The binder covered a patch where two helices of the target lay beside a short loop and the end of a strand. Polar and charged side chains made up much of this surface, with a few leucines among them. The target was a muconolactone isomerase domain-containing protein from Chloroflexota, and the binder was an antibody Fv.

Target sequence: MLFYIKGELREQESLPVEKWLGMVASTWQLIKQLENNGKVLAGGAMIGQRAGCVIVDVDSNEELSDLLTRLPVAGYMNWEVVPLIPADTALESAKWALQQLSLAGTR

Starting design: VH: QVQLVQSGAEVKKPGASVKVSCKASGYTFTDYLIHWVRQAPGQGLEWMGNIDAGPGFTNYAEKFKNRVTMTRDTSISTAYMELSRLRSDDTAVYYCARQDGDTGLDYWGQGTLVTVSS VL: DIVMTQSPLSLPVTPGEPASISCRSSQNLLRSNGRNPLEWYLQKPGQSPQLLIYKISNRASGVPDRFSGSGSGTDFTLKISRVEAEDVGVYYCFQSLGRLRTFGQGTKVEIK

In silico complex, binder last:
Amino acid sequence: MLFYIKGELREQESLPVEKWLGMVASTWQLIKQLENNGKVLAGGAMIGQRAGCVIVDVDSNEELSDLLTRLPVAGYMNWEVVPLIPADTALESAKWALQQLSLAGTR
Amino acid sequence: QVQLVQSGAEVKKPGASVKVSCKASGYTFTDYLIHWVRQAPGQGLEWMGNIDAGPGFTNYAEKFKNRVTMTRDTSISTAYMELSRLRSDDTAVYYCARQDGDTGLDYWGQGTLVTVSS
Amino acid sequence: DIVMTQSPLSLPVTPGEPASISCRSSQNLLRSNGRNPLEWYLQKPGQSPQLLIYKISNRASGVPDRFSGSGSGTDFTLKISRVEAEDVGVYYCFQSLGRLRTFGQGTKVEIK
Repeated sequence: MLFYIKGELREQESLPVEKWLGMVASTWQLIKQLENNGKVLAGGAMIGQRAGCVIVDVDSNEELSDLLTRLPVAGYMNWEVVPLIPADTALESAKWALQQLSLAGTR
Repeated sequence: QVQLVQSGAEVKKPGASVKVSCKASGYTFTDYLIHWVRQAPGQGLEWMGNIDAGPGFTNYAEKFKNRVTMTRDTSISTAYMELSRLRSDDTAVYYCARQDGDTGLDYWGQGTLVTVSS
Repeated sequence: DIVMTQSPLSLPVTPGEPASISCRSSQNLLRSNGRNPLEWYLQKPGQSPQLLIYKISNRASGVPDRFSGSGSGTDFTLKISRVEAEDVGVYYCFQSLGRLRTFGQGTKVEIK
């Protein structure tokens, strides 16, 4: 199951810079480990923002929830969670739709 | 001194299950992945799946997905692979191996021979 | 599923001579993040496999510098600059791009 995940530090959070940077470093270490196991496919820190995003591949919603709650920054973030379909599936859907228009045009 | 020690050889009948253990020592078990790889007699290596020893997240090769279960016990630093509904073509040596970050499978167990015969 | 195809499957060598093993993947393995999820393993007769090369070209600890890895995209090569008797065994390439991993078929290196 494929997801886009964005985490953004809540505007009202007032954290000492040293504490924040420590949590960010630990979070990226965990994300690198998830990349090593293929649970994270890609991601990065969003330039100019206290935010990051990843593409994840997990077996269930429960696994996704567990993945996110283990991140040190989790309790300080606003989360955006967007389910995705693979590009091959999106291509097949578009080809099917084009075929329906073609069949309608040949009637 | 990193070491992975596997359980002893087993003989099973078709339709049974087998559970192979892999006891880790010399490192922090929960920081690493454990992979399971098998090798049938005279054949190449076949990846079966892995487990993150910390959170317990698994990945299974499609071929084994419906028959394999990988678990771990963090209190004794031990990983387990259970294969059910055994067939004669499951006769193989089963290895556990550790993954350290992105540096590959750096330490391997000694292997466990599982023989499936009627 | 990413298929890994090795060539040759059998490689008789003379000690002191170079050897080269090819591995091809059914998908591009390179990523912009530098992960480079391609490894080489050696299984000597009667032994467990051992890691030789990780991330295409990095030698594992204790691996002699006569072993080198190279490649990009879908084409990867393991080279042994001067084969020694202790290098006999079966060599496997291995991909770890996503959640699923795949070994190549193996290349048996033996003294002729």

All structures and binding outcomes here came from computer prediction, not measurement. Numbering runs sequentially along each chain. Binder residues carry VH or VL, and residues without a chain label belong to the target. Each trial was built on the current lead, the best design up to that point.

In trial 1, modelling VH F57T + VH G101Y suggested poorer binding. In CDR-H2, VH F57 had rested against L34, E63, D66 and L67, bridging the two helices, while VH G101 in CDR-H3 had only grazed N36. The variant could not be placed reliably on the target. Losing the ring was a plausible cause, but the added bulk in CDR-H3 could also have mattered.

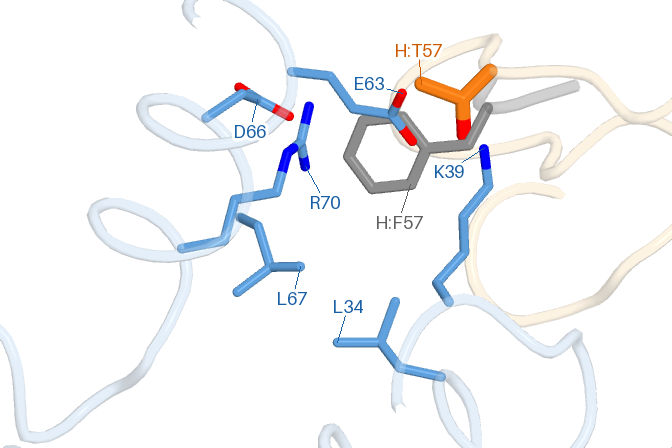
VH F57T near L34, E63, D66 and L67, with the old side chain gray, the new one orange and target residues blue. In every panel, a dashed line is a polar contact in that particular model; the description keeps to bonds found in a majority of the models.

Trial 2 set VH F57S + VL R99E against the current lead, and the variant was predicted to bind far more weakly, with no dependable pose. VL R99 in CDR-L3 had formed salt bridges with D57 and D59, despite the like charge of nearby K39. A glutamate would be expected to repel those acids, although the simultaneous loss of the VH ring obscured its share.

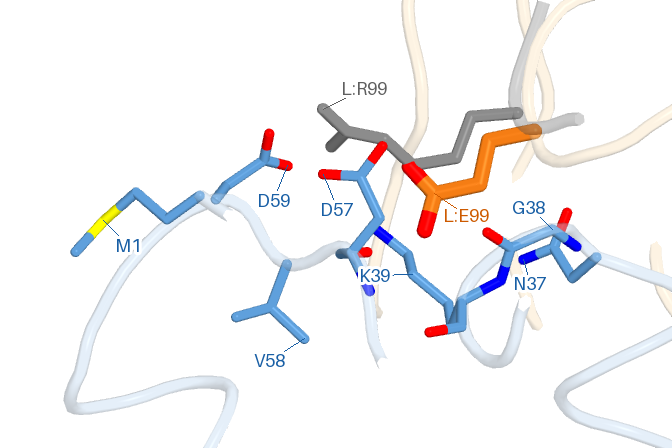
VL R99E near K39, D57 and D59, with the variant laid onto the earlier design's pose.

Next to the current lead, the VH D102Q variant of trial 3 was predicted to bind much worse. This CDR-H3 aspartate had only brushed N36, yet replacing it left the binding mode uncertain. The contacts did not explain so large an effect.

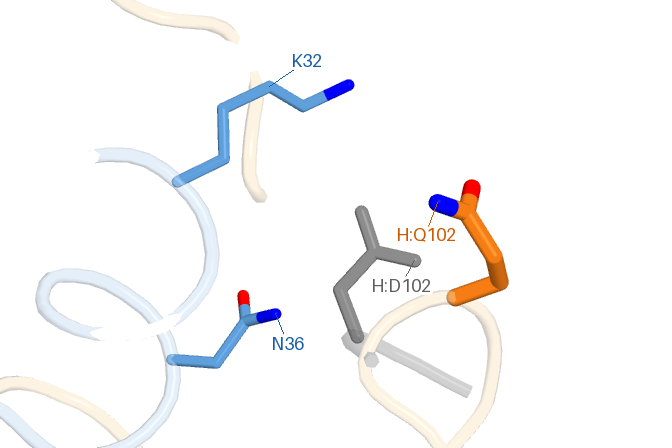
VH D102Q near K32 and N36, with the variant overlaid on the earlier design's pose.

The prediction for trial 4, VH L33A + VL R99T, was a large loss in affinity. VH L33 in CDR-H1 had leaned on N37, and alanine offered less surface for that. Threonine could not replace the arginine's salt bridges to D57 and D59. No convincing complex emerged, and either mutation might have been responsible.

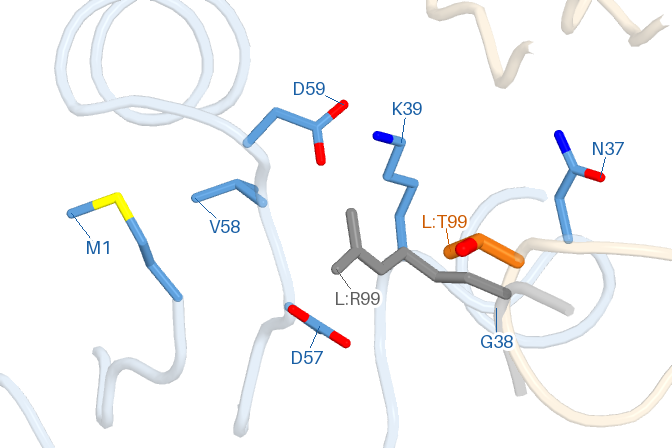
VL R99T near G38, K39, D57 and D59.

Judged against the current lead, VH P55M + VL P37A in trial 5 conferred improved predicted binding. The CDR-H2 proline had lain against R70. Methionine reached L30 and L34, a natural match for its flexible, nonpolar side chain, and its backbone hydrogen-bonded to R70. VL position 37 made no lasting target contact in either form. The contacts thus pointed to the methionine, though it was not tested alone. Both mutations were carried forward.

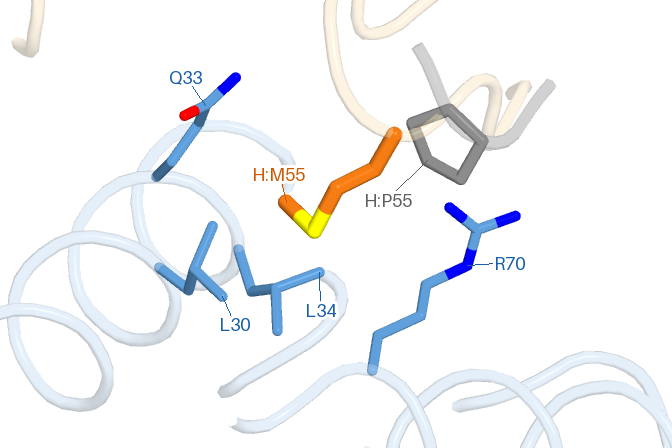
VH P55M near L30, Q33, L34 and R70.

With VH G54A + VL R31M, trial 6 roughly matched the current lead in predicted binding. The new CDR-H2 alanine skimmed L30 and Q33, while VL position 31 lost a faint contact with L41. The backbones of VH T30 and VH D31 gained hydrogen bonds to Q33, but VH N50 and VH N59 each gave up one to N37, and VH F57 left L34. Gains and losses may have cancelled, and neither mutation was kept.

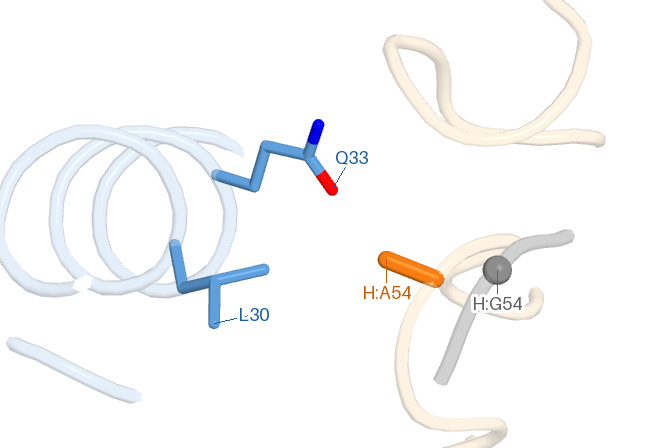
VH G54A near L30 and Q33.

In trial 7, modelling VH F57E suggested far poorer binding. The phenylalanine had been lying against L34, E63, D66, L67 and now R70, whereas the variant had no trustworthy pose. Glutamate probably cost twice, removing the ring from the leucines and bringing negative charge toward E63 and D66.

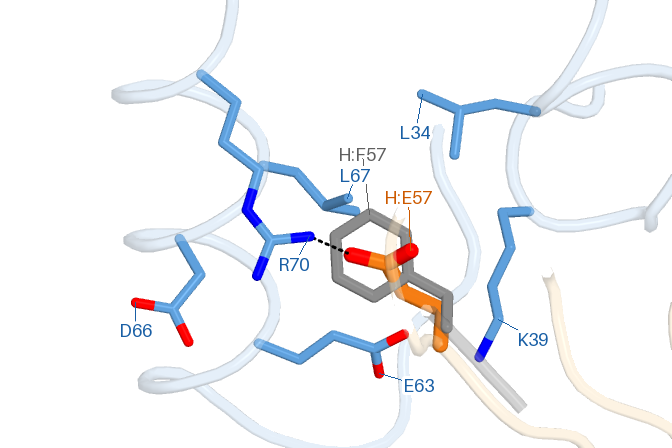
VH F57E near L34, E63, D66, L67 and R70.

Trial 8 compared VL R31W with the current lead, and the two were predicted to bind about equally. The CDR-L1 arginine had just reached L41, and tryptophan found no stable contact. This position appeared to be peripheral, so the extra aromatic surface went unused. The lead stayed as it was.

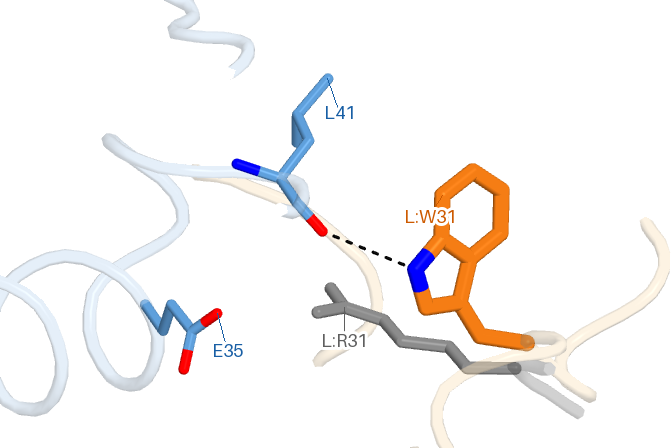
VL R31W with E35 and L41.

Beside the current lead, the VH F57Y variant of trial 9 was predicted to bind better. Tyrosine preserved the ring's packing against L34, E63, D66, L67 and R70, and added hydrogen bonds to D66, R70 and the backbone of L67. A ring tipped with a hydroxyl seemed well suited to leucines bordered by charged side chains. This variant became the current lead.

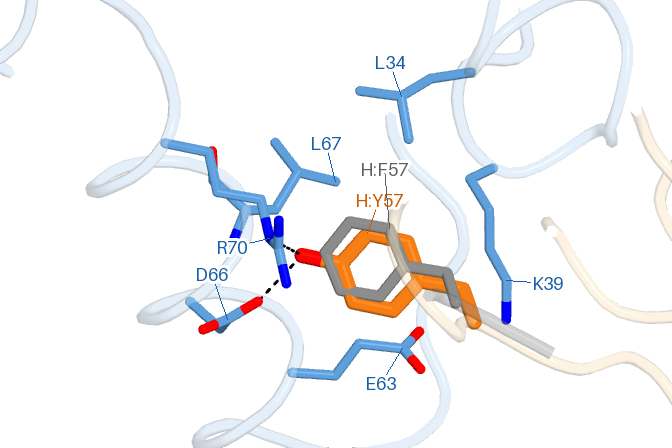
VH F57Y near L34, E63, D66, L67 and R70.

For trial 10, VL R101S, the computed verdict was a loss in affinity. The CDR-L3 arginine had hydrogen-bonded to the backbone of N36, which serine was presumably too short to reach. Hydrogen bonds from VH N50 and VH N59 to N37, and from VL N33 to E35, also disappeared. The arginine may therefore have steadied a wider network at the end of this helix.

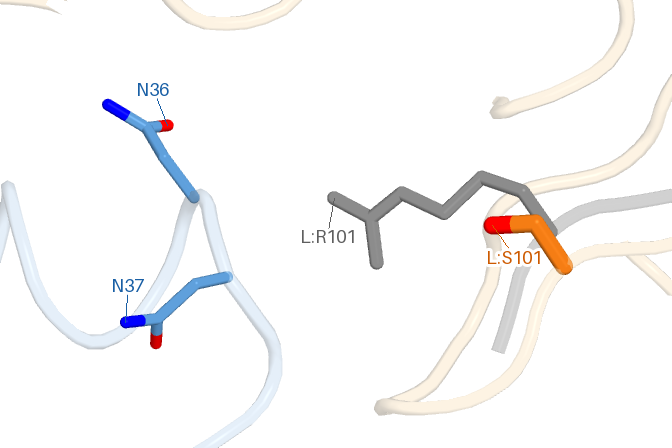
VL R101S near N36 and N37.

Measured by prediction against the current lead, VH L33I in trial 11 brought no real change in binding. Isoleucine kept leucine's contact with N37 and also met N36, while VL R35 gained packing and a salt bridge with E35. Additional contacts did not amount to an advantage, and the mutation was not adopted at this point.

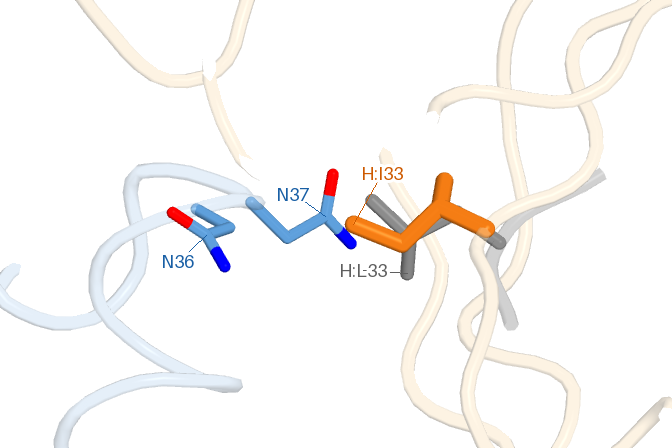
VH L33I near N36 and N37.

Faced with VH D102P + VL R99F in trial 12, the current lead remained by far the better predicted binder. Phenylalanine could not form the salt bridges to D57 and D59, and proline may have distorted CDR-H3 where the aspartate had grazed N36. The variant's position on the target was unresolved. Since VH D102Q alone had been very costly, the loss could not be pinned on the arginine.

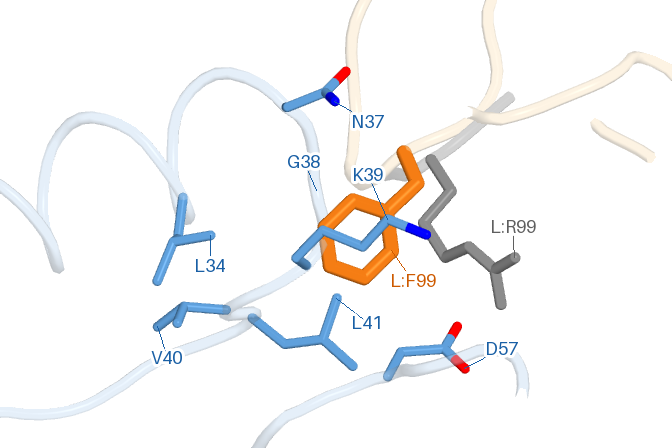
VL R99F near G38, K39 and D57, with the variant superimposed on the earlier design's pose.

In trial 13, modelling VH L33I + VL L100F suggested better binding. Isoleucine again extended its packing from N37 to N36, while neither side chain at VL position 100, in CDR-L3, held a target contact. Because VH L33I alone had been neutral, the gain seemed to need VL L100F, by itself or in combination. An indirect effect on the loop was possible, but the contacts did not show one. Both mutations entered the current lead.

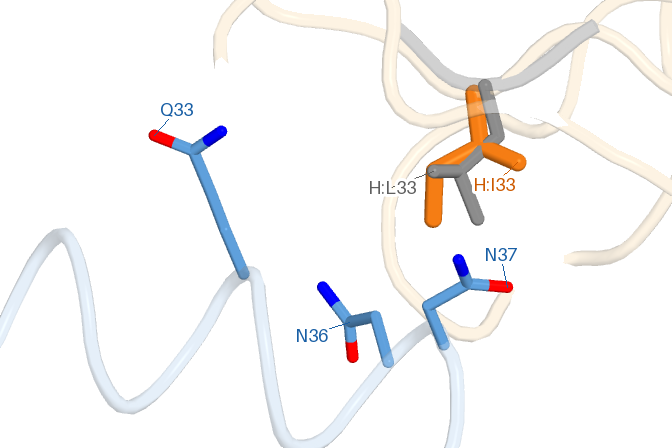
VH L33I near Q33, N36 and N37.

Trial 14 put VH D100L + VL S32F against the current lead, and predicted binding was about the same. Neither position, in CDR-H3 and CDR-L1 respectively, engaged the target consistently before or after. The new hydrophobic side chains apparently had nothing there to cover, and they were not retained.

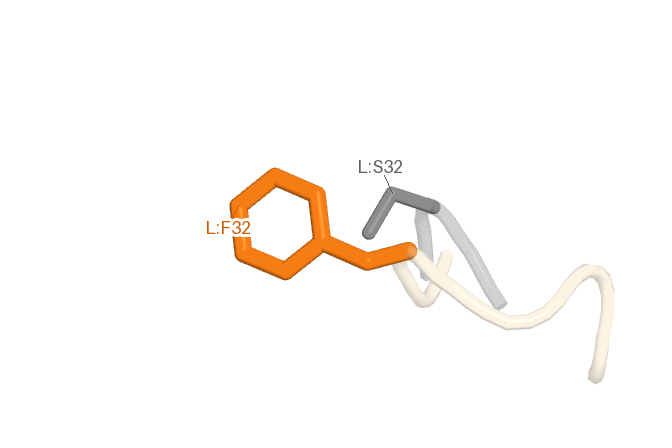
VL S32F, with no target residue close enough to be drawn.

Next to the current lead, the VH Y57N variant of trial 15 was predicted to bind worse. Asparagine lay only against K39, giving up tyrosine's packing across both helices and its hydrogen bonds to D66, L67 and R70. VH M55 also lost its backbone bond to R70, and VH I33 its contact with N36. Polarity without the ring seemed insufficient.

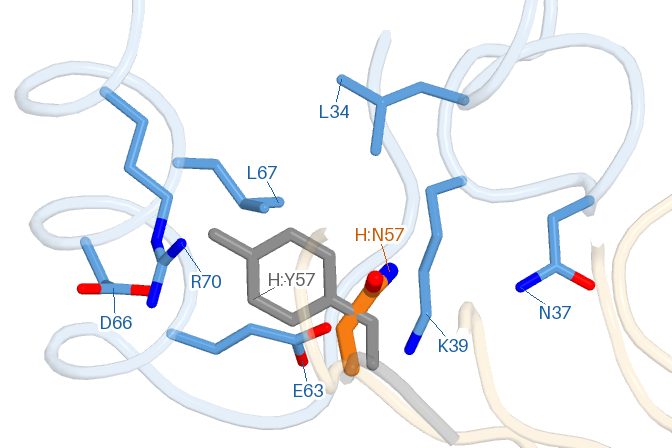
VH Y57N near L34, K39, D66, L67 and R70.

The computed reading of trial 16, VH D52S + VH D102E, was a drop in affinity. In CDR-H2, the aspartate had brushed Q33 and N37, whereas serine settled against Q33. The CDR-H3 glutamate grazed N36 much as before. VH T30, VH I33 and VH A53 also picked up Q33, but contacts from VH N50 to N37, VH M55 to L34 and VH Y57 to R70 were lost. This looked like a poor trade, though neither mutation could be singled out.

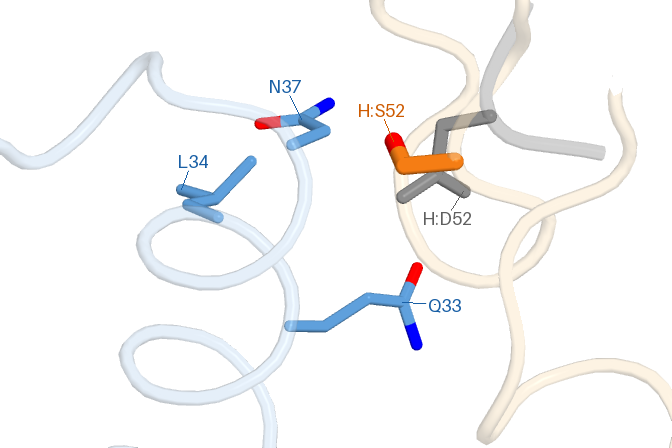
VH D52S near Q33, L34 and N37.

Judged against the current lead, VH Y57S in trial 17 conferred diminished predicted binding. Serine made only glancing contact with L34, K39 and E63, and its hydroxyl reproduced none of tyrosine's hydrogen bonds. VH M55 reached L67, but VH I33 left N36 and VH R72 came near the like charge of R70. The hydroxyl evidently needed the ring to carry it to its partners.

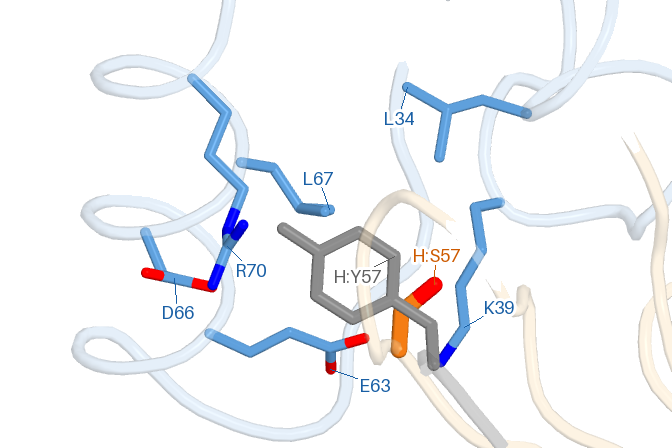
VH Y57S near L34, K39, E63, D66, L67 and R70.

The best design overall was the lead from trial 13, carrying VH L33I + VH P55M + VH F57Y + VL P37A + VL L100F. It was predicted to bind far better than the starting design, with moderate confidence in the modelled interface.

Final design: VH: QVQLVQSGAEVKKPGASVKVSCKASGYTFTDYIIHWVRQAPGQGLEWMGNIDAGMGYTNYAEKFKNRVTMTRDTSISTAYMELSRLRSDDTAVYYCARQDGDTGLDYWGQGTLVTVSS VL: DIVMTQSPLSLPVTPGEPASISCRSSQNLLRSNGRNALEWYLQKPGQSPQLLIYKISNRASGVPDRFSGSGSGTDFTLKISRVEAEDVGVYYCFQSLGRFRTFGQGTKVEIK

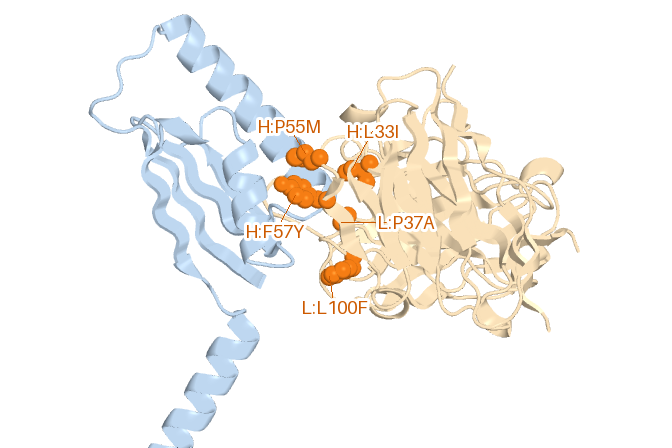
The whole final complex, with the target pale blue, the binder pale orange and side chains that differ from the start as orange spheres.

For this target, the predictions favored an aromatic ring at VH position 57, ideally tyrosine, covering L34 and L67 while hydrogen-bonding to D66 and R70. Beside it they favored methionine at VH position 55, which arrived together with VL P37A. At VH position 33, leucine or isoleucine served against N37, with isoleucine preferred in the company of VL F100. The polar end of that helix took hydrogen bonds from VH N50, VH N59, VH Q99, VL R35 and VL R101. The acidic pair D57 and D59 appeared to want the positive charge of VL R99, although that residue was never changed alone.

The predictions argued against small or acidic side chains at VH position 57, against shortening VL R101, and against replacing VH D102 despite its slight contact. Adding hydrophobic bulk at VL positions 31 and 32 or VH position 100 brought no predicted benefit.